Nanobody variants against a PsbP C-terminal domain-containing protein

The target was the PsbP C-terminal domain-containing protein from Candidatus Bathyarchaeota archaeon.

Target sequence: MFETLKIHGIEIKYPEEWVIHPIIKLERLRGELGFSLNKQDATPKLILSWKPLDQSKRKYGSAEEQAEATIKIMQKDGSLKSLEVVTHEKIEINGHNAVLYNIKVTLYKPALIMIKPKFIVKTVKFAMLFCEESDRSITIYSETEESDEKKDLFKEILSSLICHQPKTLNI

Starting nanobody, numbered sequentially: EVQLVESGGGLVQAGGSLRLSCVASGISLSLGGTAWYRQPPGNERDWVATINFIQIDYADSVKGRFTVSRDNAKNTLYLQMNSLEPEDTATYYCWDAYRNIWGQGTLVTVSS

Predicted complex (target, then binder):
């Protein structure tokens, strides 16, 4: 049912029917890729991204501070009618403190000839963590037009994340 | 069909500014996987910036000088380029990674 992506010491499980494609070049300290349901509509079910840790730490003392800033930036986005934080959790992933947000956003649709409501409601889930061992800030997020999945697939995928390989050399 | 059209390129003196636009037609711009690339004369395309719903990221060479933004109501992605240098001379492309669709490009020339 699940396959495992392994890249630059990052591992994550995903449904085997999903298709992966890079959004930018995938390097050890910087990358972004999407997981989509099929090749014809590559709109992602989930995005995994990583960037140099020092870039995040220049602005934020923790992944929680980065996530809080992200929420504030989203609240100022002119495309956003409203944002509601449904849940906010501190969790542990691969021995690292991480933060998980579940938010509900209401977006203005593009200016089209629409007879239907002018808004889209989406559920956005994202998690952020700082990994000192690999010198990376890691973000995982997804969005859906449904309020929730019957099974918490995002949490299941998130719990499978390995952000660095175990170090066993010295001890 | 989705079509991406860049505009706003031109000739500018070093230290100047330009704002590029990328207008999508036929479909809404993706909240994730939208990017700016550039191709300097005689060189390969280089990544400039990526924007998705929760974050924006920049190549080191443009960080602090370039700003990506979007206007979903206008179905438009923007690239604000400040403190331009001759090395920024390139054709700039907007890209929808999920559909692998490129715009036609807009030429930016930065003179000394």
């Amino acid at each position: 049912m699940f396959e495992t992506l392994k890249i630059h010491g990052i591992e994550i499980k995903y449904p085997e029917e999903w298709v992966i494609h890079p959004i930018i070049k995938l390097e050890r300290l910087r990358g972004e890729l999407g997981f989509s349901l099929n090749k014809q509509d590559a709109t992602p079910k989930l995005i995994l991204s990583w960037k140099p840790l020092d870039q995040s730490k220049r602005k934020y003392g923790s992944a929680e501070e980065q996530a809080e800033a992200t929420i504030k930036i989203m609240q100022k986005d002119g495309s956003l009618k409203s944002l509601e934080v449904v849940t906010h959790e501190k969790i542990e992933i691969n021995g690292h403190n991480a933060v998980l947000y579940n938010i509900k956003v209401t977006l203005y649709k593009p200016a089209l000839i629409m007879i239907k409501p002018k808004f889209i409601v989406k559920t956005v889930k994202f998690a952020m963590l700082f990994c000192e061992e690999s010198d990376r800030s890691i973000t995982i997020y997804s969005e859906t037009e449904e309020s929730d999945e019957k099974k918490d697939l995002f949490k299941e995928i998130l719990s499978s994340l390995i952000c660095h390989q175990p170090k066993t050399l010295n001890i | 069909e989705v079509q991406l059209v860049e505009s706003g390129g031109g000739l500018v003196q070093a230290g100047g500014s330009l704002r590029l636009s990328c207008v999508a037609s036929g479909i809404s711009l993706s909240l994730g996987g939208t990017a700016w690339y550039r191709q300097p004369p005689g060189n390969e395309r280089d990544w400039v910036a990526t924007i998705n719903f929760i974050q924006i990221d920049y190549a080191d060479s443009v960080k602090g000088r370039f700003t990506v933004s979007r206007d979903n109501a206008k179905n438009t992605l923007y690239l604000q380029m400040n403190s331009l240098e001759p090395e920024d001379t390139a054709t700039y492309y907007c890209w929808d990674a999920y559909r692998n669709i490129w715009g036609q490009g807009t030429l930016v020339t930065v003179s000394s």

All structures and binding effects described here were predicted by computation, and none was measured.

Benchmarked against the starting design, which was the first template, the F53Y variant ranked lower for predicted binding. In CDR2, F53 had rested against target M74, V105, L107, V124 and Y141. Tyrosine lost both valines, suggesting that its hydroxyl was a poor fit for this largely nonpolar patch.

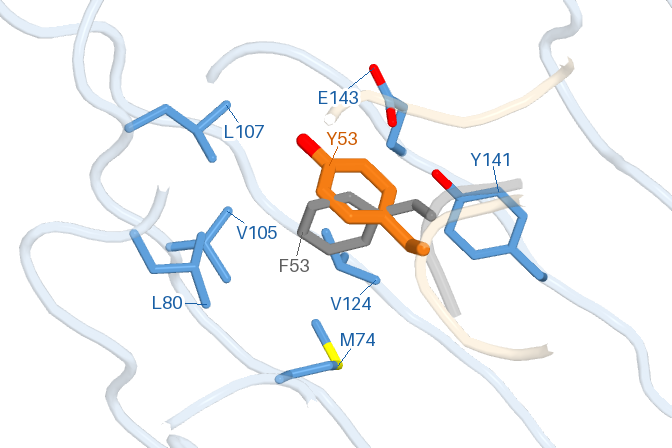
F53Y, with the old side chain gray, the new one orange and target residues, including M74, V105, L107, V124 and Y141, blue. Dashes in these pictures mark polar contacts in a single prediction; a bond that most other predictions lack is treated as absent in the text.

What G33Y produced was essentially unaltered predicted binding. The CDR1 glycine had only grazed target I23, whereas tyrosine lay against I23, E32 and I47 and hydrogen-bonded to E32. Losses elsewhere may have offset this: binder Y98 left target H21 and I23, and binder F53 left target Y141. The mutation was not kept.

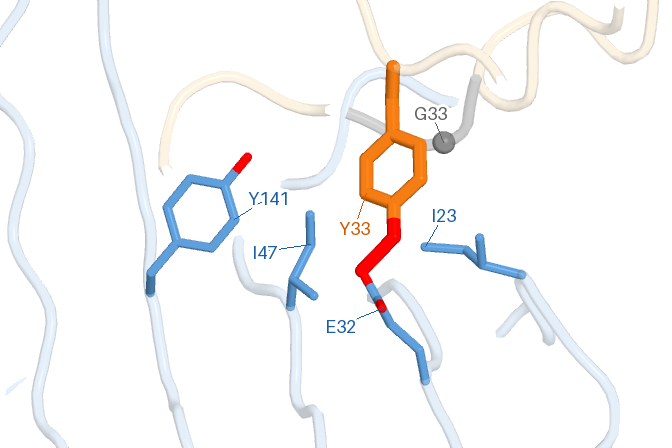
G33Y with target I23, E32, I47 and Y141.

Modelled in complex with the target, the I54T/Y58F variant appeared to be a far weaker binder. In CDR2, I54 had contacted target M74, F126 and Y141, while Y58 had scarcely reached target R30. The variant could not be placed reliably. A smaller, polar threonine may have weakened the hydrophobic packing, but neither mutation was tested alone.

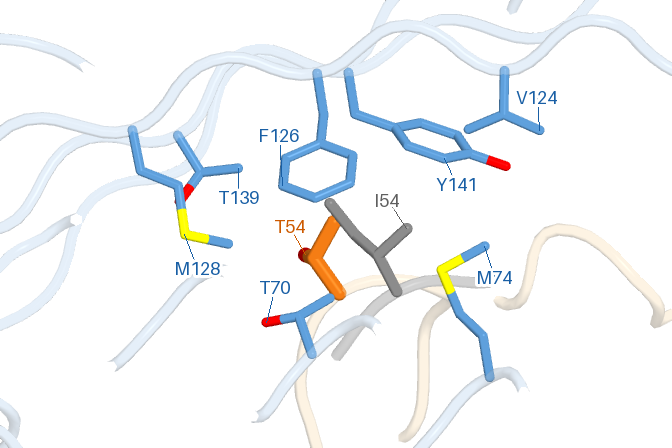
I54T with target T70, M74, F126, M128 and Y141.

Within the binder's CDR3, the Y98K mutation decreased predicted affinity. Y98 had spread across target H21, I23, A42, T43 and P44. No dependable complex emerged with lysine, whose flexible, charged side chain was presumably a poor substitute for a flat ring.

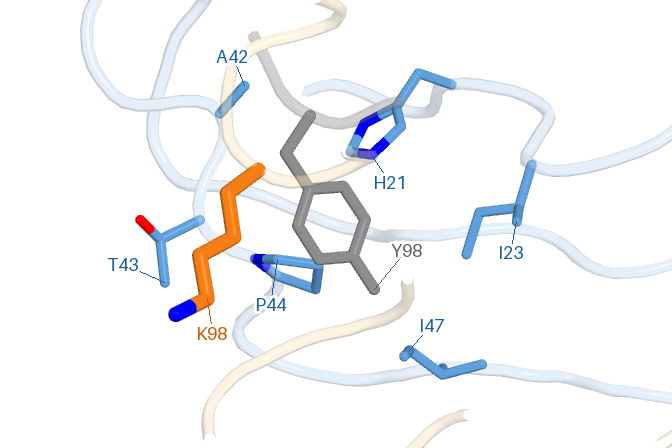
Y98K with target H21, I23, A42, T43 and P44.

With F53V, the binder was predicted to hold the target about as tightly as the template did. Valine gave up the ring's broad packing and only brushed target M74, Y141 and E143, while binder W95 picked up target I23. The ring therefore seemed dispensable, and a small nonpolar residue better tolerated than tyrosine. The template kept F53.

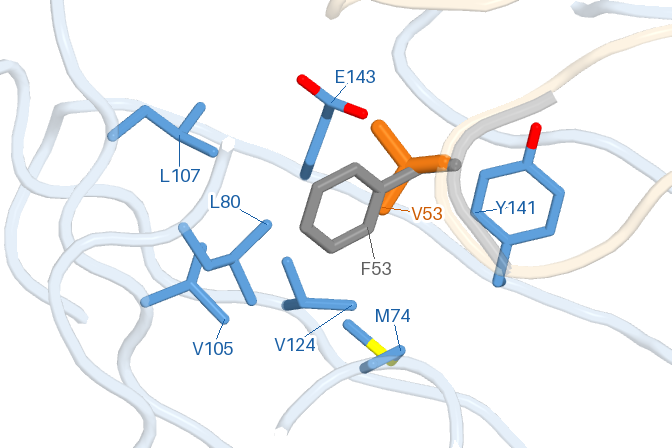
F53V with target M74, V105, L107, V124, Y141 and E143.

Next to the template, the S28K/D57G variant was predicted to bind worse. S28 in CDR1 had made only glancing contact with target P110, but D57 in CDR2 had formed a salt bridge with target R30. Losing that charge pair was a plausible cause, although the modelled complex was too uncertain to interpret and the lysine could also have contributed.

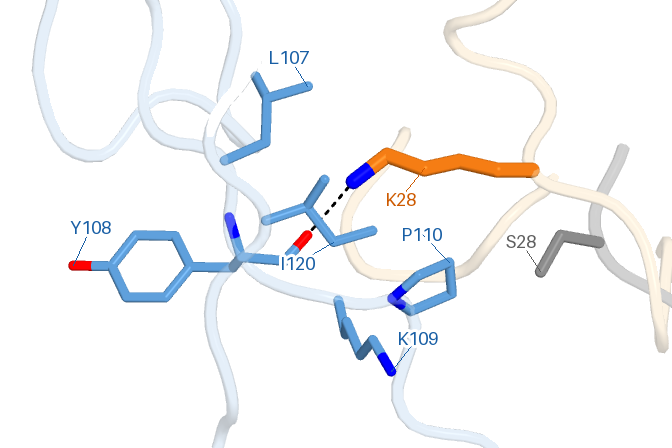
S28K with target L107, Y108, K109, P110 and I120.

Benchmarked against the template, the Y98F variant ranked far higher for predicted binding. Without its hydroxyl, the ring kept target H21 and P44 but exchanged I23, A42 and T43, all in loops, for the strand residues G34, F35, S36 and I47. Hydrogen bonds also appeared from binder L31, Y37 and T50 to target Y141, I23 and E32, respectively. Together with the lysine result, this suggested a site suited to a nonpolar ring, which could settle against the strands without burying a polar group. Y98F became the template.

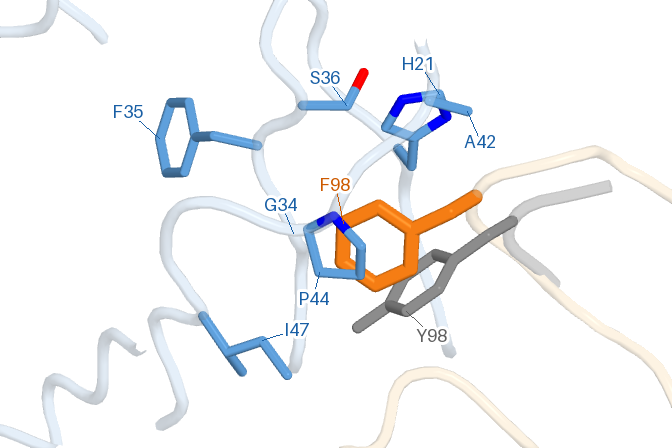
Y98F with target H21, G34, F35, S36, P44 and I47.

What F53L produced on this template was tighter predicted binding. Leucine retained target M74 and Y141 but gave up V105, L107 and V124. Binder Q55 gained a hydrogen bond to target T139, while binder L31 lost its bond to target Y141. These contacts did not clearly explain the gain. Leucine may have offered more reach than valine with less bulk than either ring, though valine and tyrosine had been tried on the earlier template. F53L was carried forward.

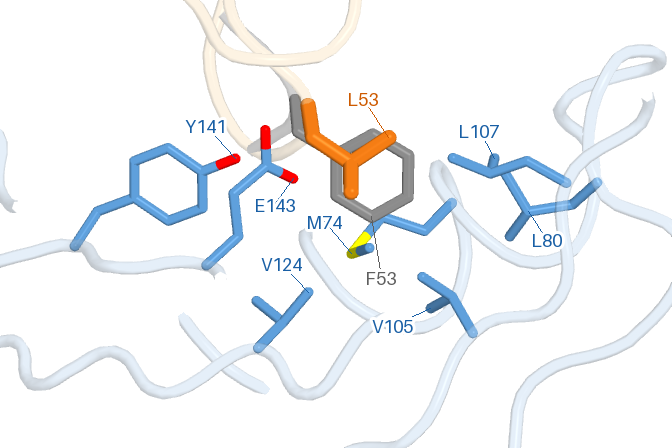
F53L with target M74, V105, L107, V124 and Y141.

The S30R/L31F variant, modelled with the target, appeared to be a stronger binder. In CDR1, S30 had hardly engaged the target, whereas arginine lay against target L107 and formed a salt bridge with E143, despite approaching the positive K122. Binder L31 had contacted target P44 and E143. Phenylalanine extended that packing to L46, I47, Y141 and S142, and its backbone hydrogen bond went to Y141 instead of E143. Charge pairing and fuller packing could each have helped, but their shares were not separated. Both mutations entered the template.

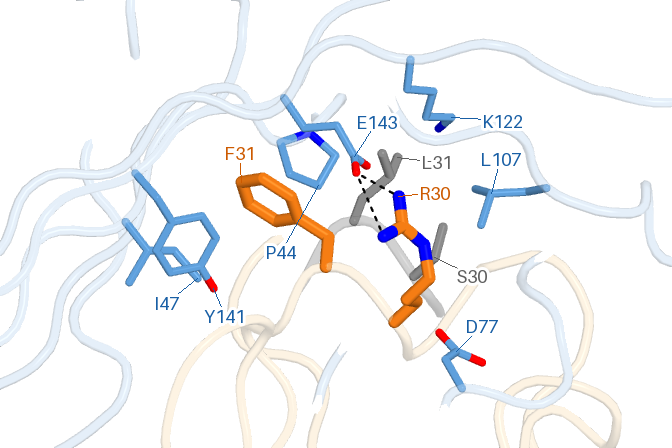
S30R/L31F with target P44, I47, L107, K122, Y141 and E143.

Within CDR2, the T50D mutation sharply decreased predicted affinity. In the template, T50 sat just within reach of target I23, I24 and E32. The variant yielded no trustworthy binding arrangement. A likely difficulty was placing a negative charge beside both a glutamate and two hydrophobic side chains.

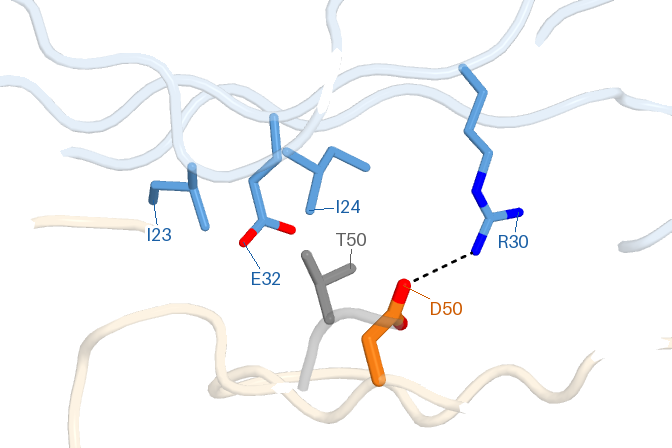
T50D with target I23, I24, R30 and E32.

With G32N, the binder was predicted to hold the target more loosely. This CDR1 glycine had lightly touched target I47 and Y141. Asparagine met target P44 and hydrogen-bonded to Y141 and E143, but binder R30 lost its salt bridge to E143 and binder F31 lost P44. The new side chain seemed to compete with its neighbours for the same partners, and glycine was retained.

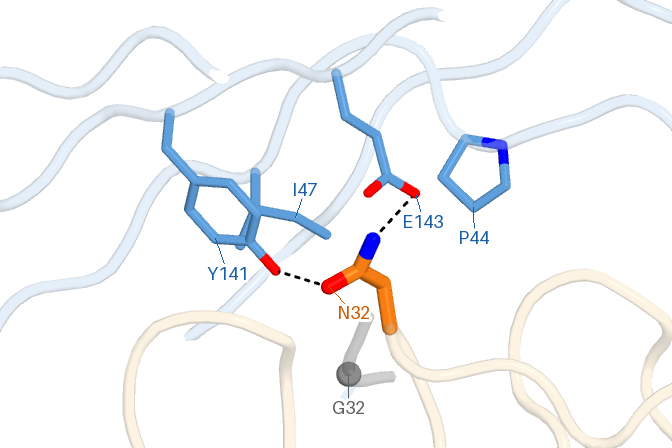
G32N with target P44, I47, Y141 and E143.

Next to the template, the N52Q variant bound worse in the predictions. The longer CDR2 amide preserved the hydrogen bond to target E32 and the packing against Y141, and it added I47. Although other contacts formed nearby, binder I54 lost target M128 and its backbone hydrogen bond to T70, and binder Q55 lost its bond to target Q66. The extra methylene may have nudged the loop away from the helix carrying Q66 and T70.

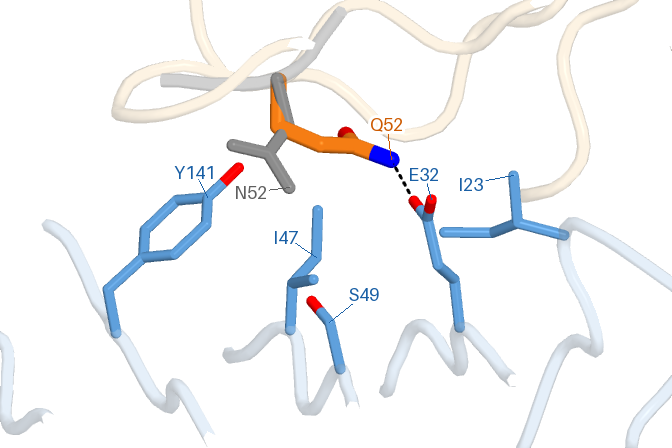
N52Q with target I23, E32, I47, S49 and Y141.

Benchmarked against the template, the N52D/D57A variant ranked far lower for predicted binding. At binder position 52, a hydrogen bond to target E32 gave way to two negative charges close together. A57 still touched target R30 but could not form the salt bridge. The binder shifted on the target, and its F31 and Y37 lost their hydrogen bonds to target Y141 and I23. Both mutations looked electrostatically unfavorable, so neither could be singled out.

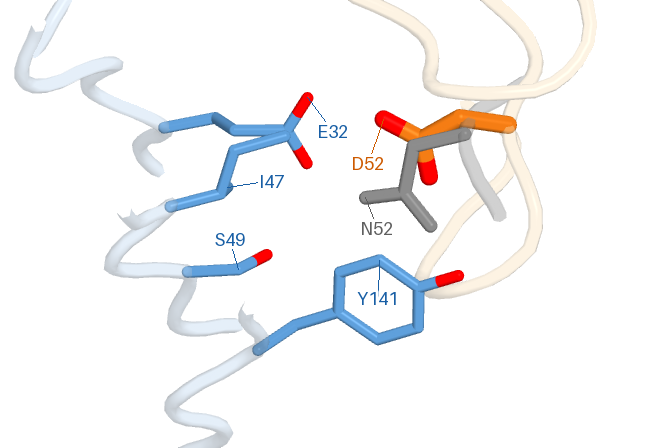
N52D with target E32, I47, S49 and Y141.

What N52W produced was far weaker predicted binding. Asparagine had fitted against target E32 and Y141, whereas tryptophan gave no credible complex. Since even glutamine had fared worse, the indole was probably too large for a position that suited a short, neutral hydrogen-bond donor.

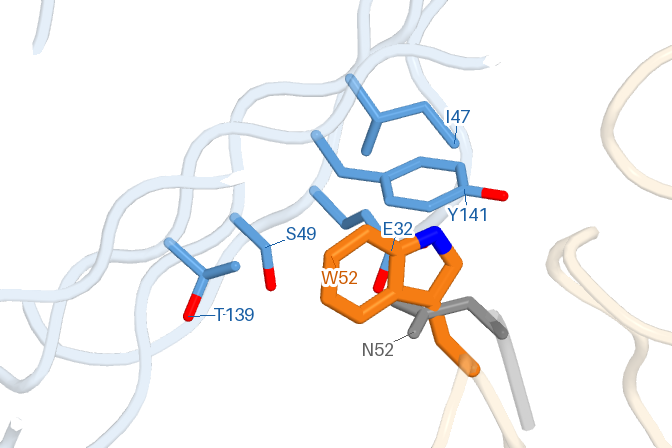
N52W with target E32, I47, S49, T139 and Y141.

Modelled in the complex, the I54F variant appeared to be a far weaker binder. I54 had nestled among target T70, F126, M128, T139 and Y141, with a backbone hydrogen bond to T70. Phenylalanine kept T139 and Y141 and reached I47, but lost T70, F126 and M128. Binder F98 also lost target I47, and binder Q55 its bond to target Q66. Hydrophobicity alone was apparently insufficient, and isoleucine's compact, branched shape seemed to matter.

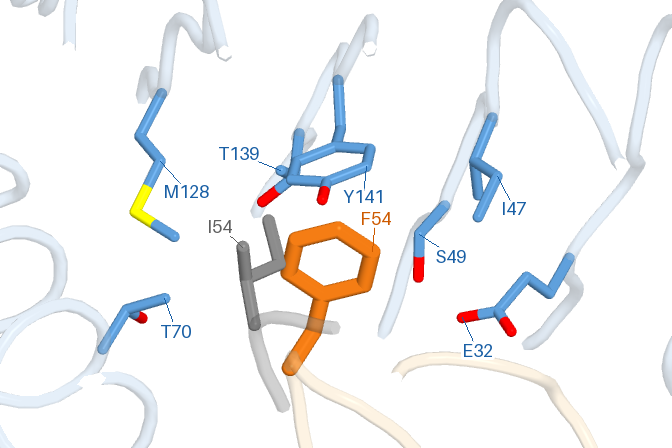
I54F with target I47, T70, M128, T139 and Y141.

The best design overall was S30R/L31F/F53L/Y98F. It was predicted to bind far better than the starting nanobody, and its interface was modelled with confidence.

Final sequence: EVQLVESGGGLVQAGGSLRLSCVASGISLRFGGTAWYRQPPGNERDWVATINLIQIDYADSVKGRFTVSRDNAKNTLYLQMNSLEPEDTATYYCWDAFRNIWGQGTLVTVSS

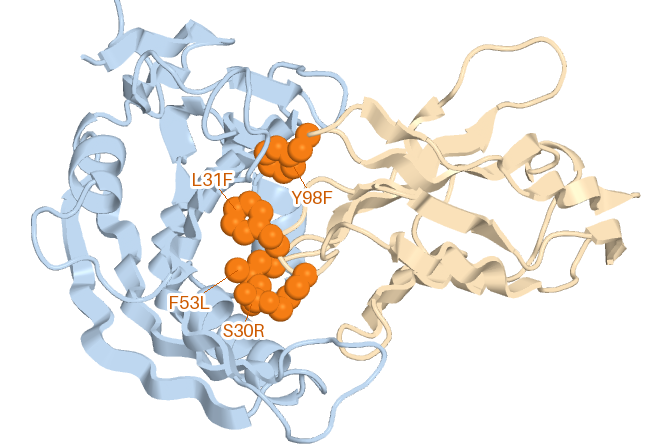
The whole final complex, with the target pale blue, the binder pale orange and the side chains that differ from the start as orange spheres.

Taken together, the predictions favored nonpolar side chains of well-matched size. Binder position 98 suited phenylalanine, lying against target H21, G34 to S36, P44 and I47, over tyrosine or lysine. In CDR2, leucine did best at 53, beside target M74 and Y141, and isoleucine at 54, beside target T70, F126 and M128. In CDR1, arginine at 30 and phenylalanine at 31 were favored as a pair, the first bridging to target E143 and the second covering the surface around target I47 and Y141.

Around this packing, the predictions favored keeping the short, neutral binder N52 opposite target E32 and probably the acidic binder D57 opposite target R30, although D57 was only changed alongside other mutations. They argued against tyrosine at binder position 53, phenylalanine at 54, larger residues at 52, negative charge near target E32, and asparagine in place of binder G32. Added contacts did not improve predicted binding in variants such as G33Y and G32N, where they came at the expense of existing ones.